The target is an N-acetyltransferase domain-containing protein.

Target sequence: MPLEFLGIAATDDGSQTGPRSGAAAAAEPPPELTVVHVTVDDPRVEPLLRELAHEYSTRYGRSADRELNRYPAQEFAPPHGELLLLLEAGEPVAGGAYRRYDERTAELKRIWTHSGHRRRGLARRVVAELERSAAERGYRRIYLTTGPRQPEARGLYLATGYTALFDISADPETIGPLPFEKGL

Starting minibinder: MTEEELEEEIEERKELFSDFLEAAKENEINLDPPFGEEILDSFRSQLNKLRKRADEINAPEEQKKALDELIKEVVGVMMEAQGFSSGNSFFQ

Predicted complex (target, then binder):
């Protein structure tokens, strides 16, 4: 039985929507996004891991533990891998990683957009940053899989030049993990 | 392909997959990528082709259902063993 049926009460995180200090203050310009390269144990990675695990549970009814713990942390760090976050005002709003799949291929993992910051094109930016990083490191190909119940991810990869390695007209539930690739 | 030939293919695939799962339980086959990935992909691909053939010959519903159930089982093993890159459904 999914946990969401238990009526988990929304918690007040202490945020308020009240006016800012000084009612006449001019609005500040939006903070720029910064790209930071981190390791899996950076505390700022926690929202990525938590929300990916939640999505896995809610969409598939499965624990994400096996997938999220499959590879050692050093596979997502130099010299062969990377984990990056996009920060807005110091807060992680998106992120993603890659690891070495083979000598010339990087595999994307952990592509995430914070639930409060969707529909801003952030995943597209993360993928572009990872592609650039992988190419600079000498990889010639990106490989990835996405889930059959994530049509938005499928649309993103098709729109950004990835080739589906499966019959795109087929019911994705009959395929399972949906593989894609792109030349760098 | 005849309905009888299709039935033989279905039974053969069932036995092969059952043997594969038994071997995996006994740790004779590693299901984690990359080791089991090619074998699981092969099972899934072959079954999907048979399912298309079942439509082309207007096979009995019980044969179509048997294939659908076996496909679901293979895909379930793939999802458990291989996982995927994950992504939020709402990120674009």
């Amino acid at each position: 039985m999914p946990l969401e049926f238990l009526g988990i009460a929304a918690t007040d995180d202490g945020s308020q929507t009240g006016p800012r200090s000084g009612a006449a203050a001019a609005a500040e310009p939006p903070p720029e996004l910064t790209v930071v390269h981190v390791t899996v144990d950076d505390p700022r990675v926690e929202p990525l891991l938590r929300e990916l695990a939640h999505e896995y549970s809610t969409r598939y009814g499965r624990s994400a533990d096996r997938e999220l713990n499959r590879y050692p942390a050093q596979e997502f760090a130099p010299p062969h891998g990377e984990l990056l976050l996009l920060l807005e005002a110091g807060e992680p709003v998106a992120g993603g990683a890659y690891r070495r799949y083979d000598e010339r291929t990087a595999e994307l993992k952990r592509i995430w957009t914070h639930s409060g910051h969707r529909r801003r094109g952030l995943a597209r930016r993360v993928v572009a940053e990872l592609e650039r990083s992988a190419a600079e490191r000498g990889y010639r190909r990106i490989y990835l899989t996405t889930g059959p119940r994530q049509p938005e991810a499928r649309g993103l990869y098709l729109a950004t030049g990835y080739t589906a390695l499966f019959d795109i007209s087929a019911d994705p539930e009959t395929i399972g993990p949906l593989p894609f690739e792109k030349g760098l | 392909m005849t309905e009888e030939e299709l039935e033989e293919e279905i039974e053969e695939r069932k036995e092969l997959f059952s043997d594969f799962l038994e071997a995996a339980k006994e740790n004779e086959i590693n299901l984690d990528p990359p080791f089991g990935e090619e074998i699981l992909d092969s099972f899934r691909s072959q079954l999907n082709k048979l399912r298309k053939r079942a439509d082309e010959i207007n096979a009995p519903e019980e044969q179509k259902k048997a294939l659908d159930e076996l496909i679901k089982e293979v895909v379930g093993v793939m999802m458990e063993a291989q996982g995927f890159s994950s992504g939020n459904s709402f990120f674009q």

All structures and outcomes here come from a prediction model rather than measurement, and may not reflect real binding.

## Trial 1

Phe91Tyr appears inconsequential for predicted binding. The binder's loop residue Phe91 rests against target Thr113 and Leu156, whereas the tyrosine lies against target Arg118, apparently an even trade. The starting design remains the parent, the best design so far.

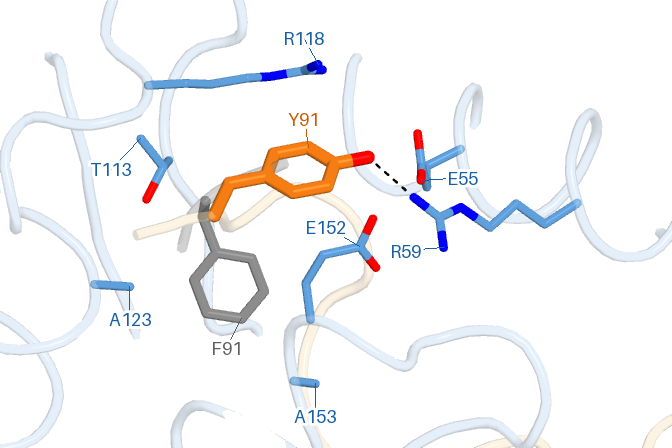
Phe91Tyr near target Thr113 and Arg118, with the old side chain gray, the new one orange and target residues blue. Throughout, dashed lines are the polar contacts of just the one model drawn; the text counts only contacts that most of the models share.

## Trial 2

Relative to the parent, Asn48Thr + Gly83His + Gly87Ser + Phe90Trp greatly weakens the predicted association. The model cannot place this variant reliably. In the parent, binder Asn48 hydrogen-bonds to the backbone of target Thr174, and Gly87's backbone to target Gln150, while Gly83 and Phe90 only graze the target. Replacing glycines may crowd the binder's C-terminal loop, but no swap can be singled out.

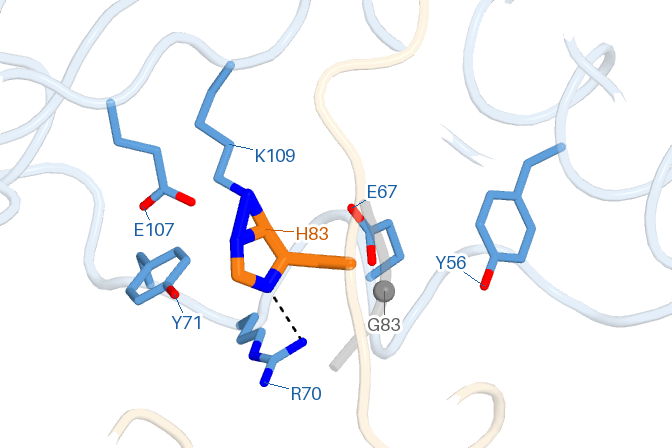
Gly83His among target Tyr56, Glu67, Arg70 and Lys109.

## Trial 3

Arg44His + Glu80Asp + Ser85Ala + Phe91Leu is modeled to impair binding severely, leaving no dependable placement. The parent's Ser85 hydrogen-bonds to the backbone of target Leu108 and Thr145, using a hydroxyl that alanine lacks. Also at stake are Arg44's contact with target Ile175, Glu80's salt bridge to target Arg62 and Phe91's ring contacts, so the cause is uncertain.

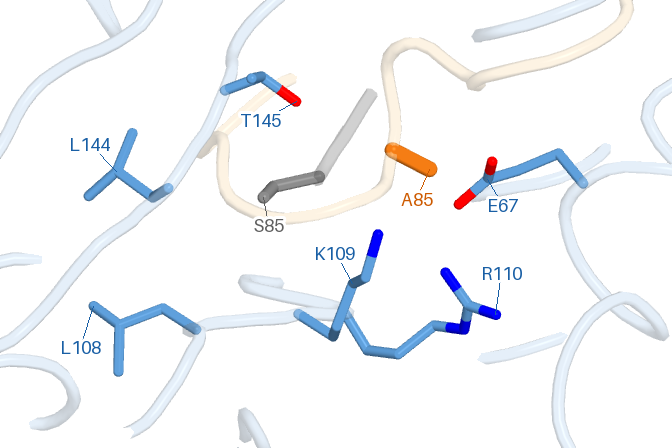
Ser85Ala beside target Leu108, Lys109 and Thr145.

## Trial 4

The Asp32Glu + Glu80Ser + Ala81Gly + Ser85Asp variant is predicted to bind far less tightly than the parent, and its position is unresolved. The parent's Asp32 pairs with target Arg66 and Arg70, and Ala81's backbone bonds to that same Arg70. Serine at binder position 80 cannot form a salt bridge, and aspartate at 85 puts a charge where a hydroxyl meets target backbone. Either could contribute.

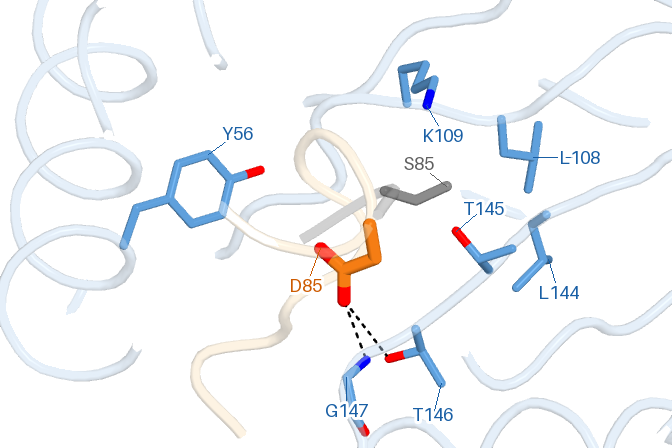
Ser85Asp near target Leu108, Lys109 and Thr145.

## Trial 5

According to the structural model, Pro33Asp + Lys52Arg + Phe90Glu + Phe91Arg sharply decreases binding. No trustworthy complex emerges. In the parent, Pro33 leans on target Arg70 and Lys52 has no lasting contact. Turning both terminal phenylalanines into charged residues plausibly costs hydrophobic contact, though this remains an inference.

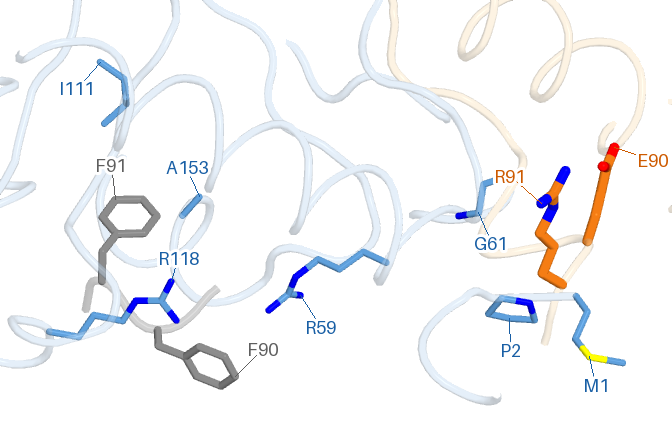
Phe91Arg and Phe90Glu near target Arg59, Ile111 and Arg118, with the variant laid onto the parent's pose.

## Trial 6

Met79Arg + Phe91Arg appears highly detrimental to predicted binding, and the model settles on no clear arrangement. Binder Met79, on the third helix, nestles among target Tyr60, Pro148, Gly176 and Pro177, while Phe91 reaches target Leu156. Both largely nonpolar sites probably accommodate a charge poorly, but their shares of the loss cannot be separated.

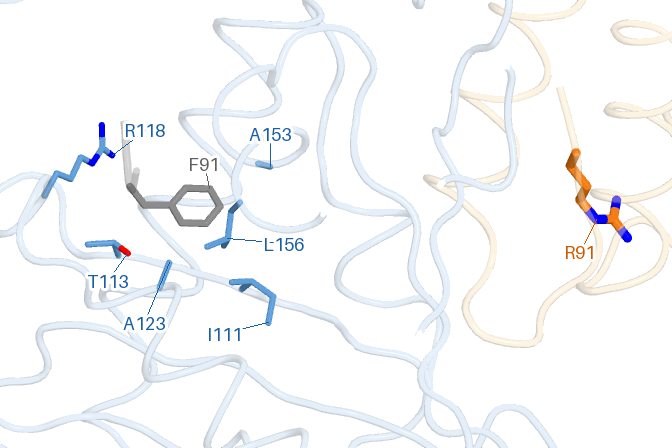
Phe91Arg near target Ile111, Thr113 and Leu156, with the variant superposed on the parent's pose.

## Trial 7

Relative to the parent, Asn48Ser + Met78Val weakens the predicted association. On the binder's second helix, Ser48 loses asparagine's hydrogen bond to the target's Thr174 backbone, probably because it is too short. Val78 still touches target Pro177, and binder Ser86 gains a backbone hydrogen bond to target Thr146. The lost bond is the more visible explanation, though valine's poorer fit in helices may matter too.

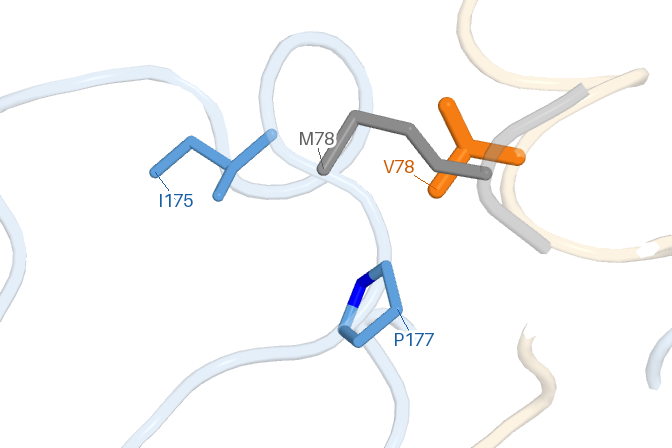
Met78Val beside target Ile175 and Pro177.

## Trial 8

Asn30Asp + Glu37Arg is modeled to enhance binding and becomes the parent. Binder position 30 has no stable contact either way. On the second helix, Glu37 only skims the target, whereas Arg37 forms a salt bridge with target Glu107, hydrogen-bonds to Tyr71 and lies against Tyr101. These contacts likely outweigh repulsion from target Arg99 and Lys109.

Neighboring binder residues also rearrange. Asp32 leaves target Arg66 and Arg70 for Tyr71, Pro33 releases target Arg70, and Pro34 meets target Tyr101.

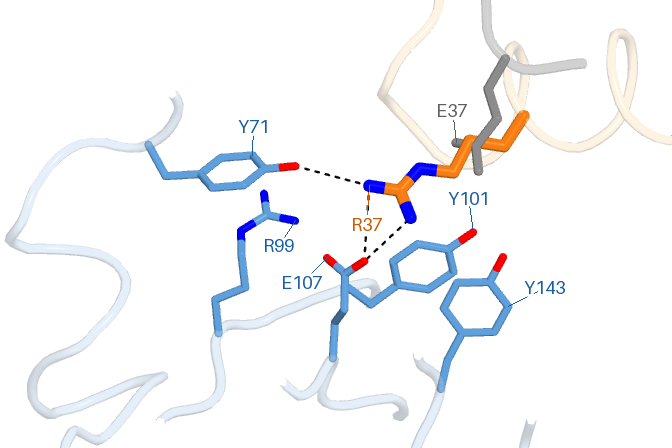
Glu37Arg among target Tyr71, Arg99, Tyr101 and Glu107.

## Trial 9

The Glu15Lys + Glu80Asp + Ser86Asp + Phe90Leu variant is predicted to bind more tightly than the parent and replaces it. Binder Ser86 only brushes the target, but Asp86 hydrogen-bonds to target Thr146, Gln150 and Tyr157 and contacts Ile111. A carboxylate suits this cluster of hydrogen-bond donors, making it a likely contributor, though it is not tested alone.

Binder Asp80 forms a salt bridge with target Arg62, which Glu80 hardly reaches in the parent, while Met79 loses a backbone bond to that arginine. Lys15 makes no persistent contact, and Leu90 only marginal ones.

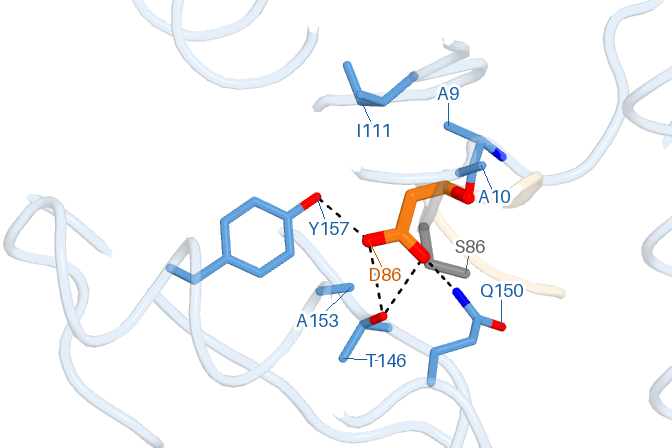
Ser86Asp among target Ile111, Thr146, Gln150 and Tyr157.

## Trial 10

According to the structural model, Pro33Ser increases binding, and it is carried forward. Neither side chain holds a target contact, so the effect seems indirect, perhaps through a more flexible binder loop. Binder Val75 gains contact with target Ile175, Met79 regains its backbone bond to target Arg62, and Asp80 switches from target Arg62 to Arg66. Binder Phe84 loses touch with target Pro148.

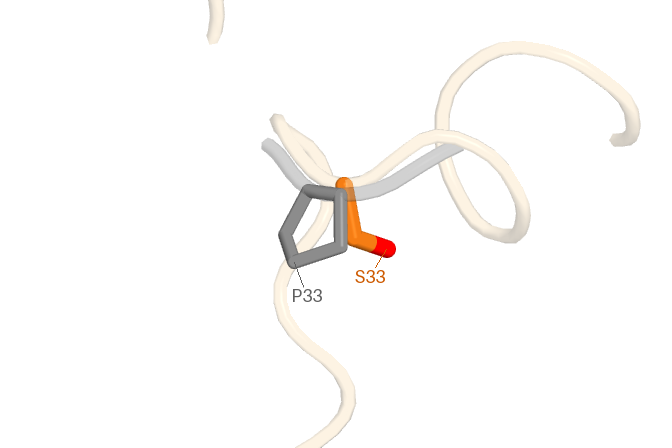
Pro33Ser, with no target residue close enough to be drawn.

## Trial 11

Ser89Ala appears to make little difference to predicted binding and is not kept. Binder Ser89's backbone hydrogen bonds to target Glu55 and Arg118 disappear, while binder Gln92 gains a bond to target Arg119. The tail seems able to exchange one polar contact for another.

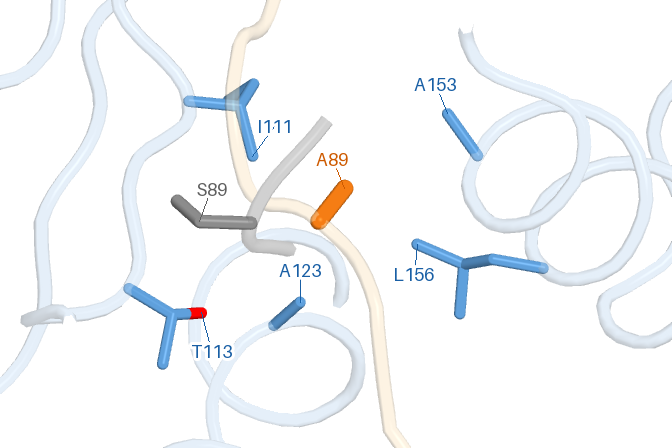
Ser89Ala near target Ile111, Thr113 and Leu156, with the parent laid onto the new pose.

## Trial 12

Relative to the parent, Asn88Arg leaves the predicted association essentially unaltered and is set aside. The binder's Asn88 lies against target Glu55, Arg59 and Gln150. Arginine gives up Gln150 and forms a salt bridge with Glu55, but brings its charge close to Arg59, so attraction and repulsion may cancel. Binder Phe84 also picks up target Tyr56.

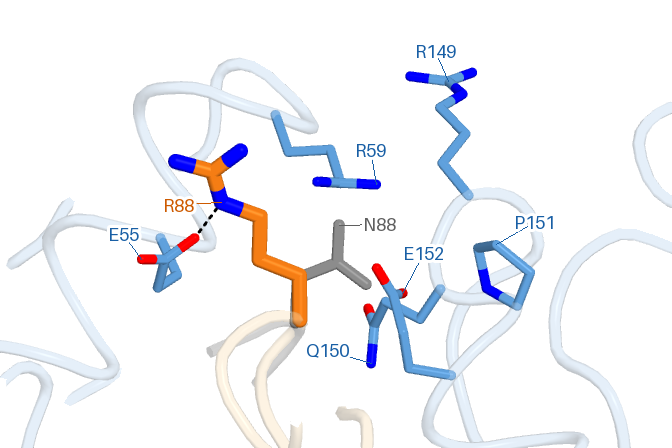
Asn88Arg near target Glu55, Arg59 and Gln150.

## Trial 13

Phe91Tyr, now on the current parent, is modeled to leave binding about the same. Binder Phe91 here contacts target Ala123, Glu152, Ala153 and Leu156, of which tyrosine keeps only Leu156. The contacts do not explain why this costs so little, but either ring seems acceptable. Phenylalanine stays.

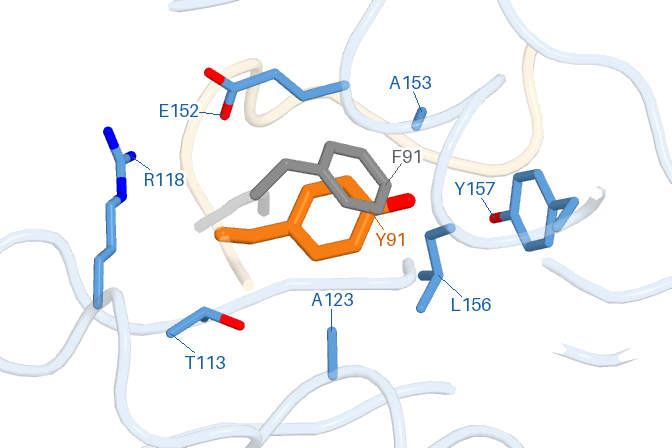
Phe91Tyr near target Ala123, Glu152, Ala153 and Leu156.

## Trial 14

The Arg37Glu + Asp80Glu + Asp86Ser + Ser89Leu variant is predicted to bind much less tightly than the parent, and the binder shifts on the target. Glu37 pairs with target Arg70 instead of reaching Glu107 and Tyr101, Glu80 loses the salt bridge to target Arg66, and Ser86 loses the bonds to target Thr146, Gln150 and Tyr157. The binder's Asp32, Pro34 and Ala81 shed contacts too.

Leu89 finds target Ile111, Ala123 and Leu156, yet the variant still fares poorly. The other swaps restore starting residues, which supports the collective value of Arg37, Asp80 and Asp86 without isolating any.

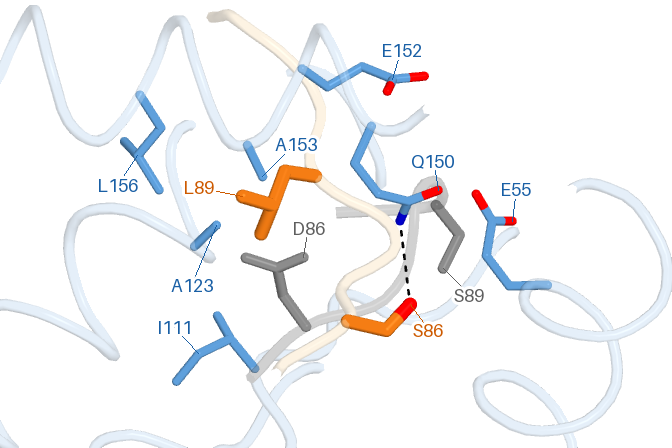
Asp86Ser and Ser89Leu near target Ile111, Ala123, Gln150 and Leu156.

## Trial 15

According to the structural model, Phe84Ala decreases binding, so the parent stands. The binder's Phe84 spans target Tyr60, Arg62, Gly147 and Pro177, with a backbone bond to Lys109, while alanine retains only Tyr60. Neighboring binder Gln82 and Gly83 also lose backbone bonds, despite Asp80's new links to target Arg62 and Arg70. The ring probably both fills this site and steadies the loop.

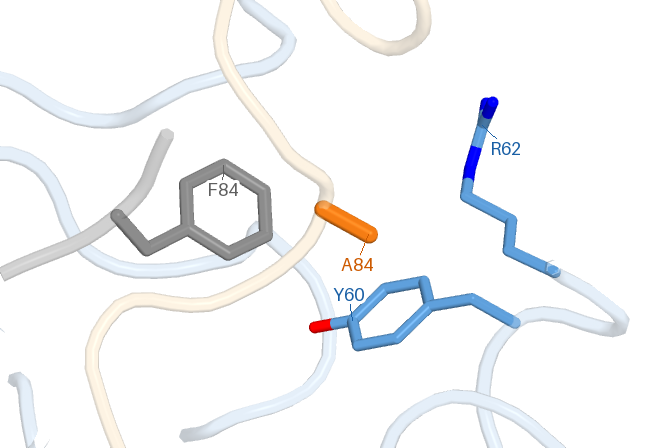
Phe84Ala beside target Tyr60 and Arg62, with the parent superposed on the new pose.

## The final design

The best design comes from trial 10 and carries Glu15Lys + Asn30Asp + Pro33Ser + Glu37Arg + Glu80Asp + Ser86Asp + Phe90Leu. It is predicted to bind far better than the starting design, with a confidently modeled interface.

Final sequence: MTEEELEEEIEERKKLFSDFLEAAKENEIDLDSPFGREILDSFRSQLNKLRKRADEINAPEEQKKALDELIKEVVGVMMDAQGFSDGNSLFQ

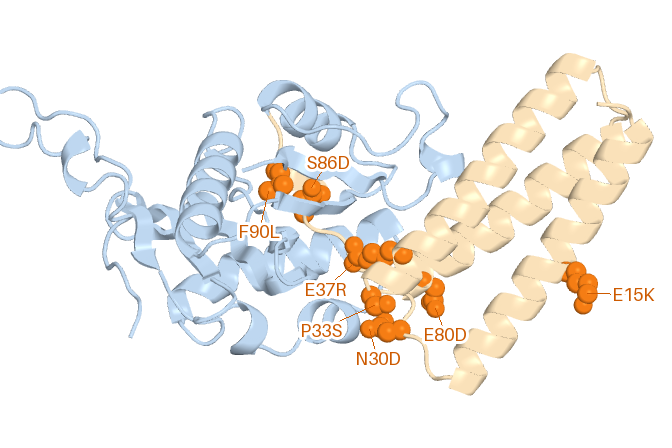
The final complex, with the target pale blue, the binder pale orange and side chains that differ from the start as orange spheres.

## What the predictions favor

The predictions favor a binder whose C-terminal loop lies closely along the target. That means a bulky ring at binder position 84 against target Tyr60 and Pro177, a small hydroxyl at 85 for the backbone of target Leu108 and Thr145, and aspartate at 86 for target Thr146, Gln150 and Tyr157. Glycines at 83 and 87 bond through their backbones, Leu90 meets target Ile111 and Trp112, and either phenylalanine or tyrosine serves at 91.

On the binder's helices, they favor arginine at 37 facing target Glu107 and Tyr101, aspartate at 80 near target Arg62 and Arg66, and Asn48 reaching the target's Thr174 backbone. Nonpolar Ile71, Val75, Met78 and Met79 cover the target's Thr174 to Pro177 stretch. Serine is preferred to proline at binder position 33, while 88 and 89 show some tolerance.

Avoid shrinking binder Phe84, and be wary of charges at 79, 85 and 91 or of losing Arg37, Asp80 and Asp86 together. Only the preferences at 33 and 84 and the tolerance at 88, 89 and 91 rest on single swaps; the rest are inferred from combined swaps and modeled contacts.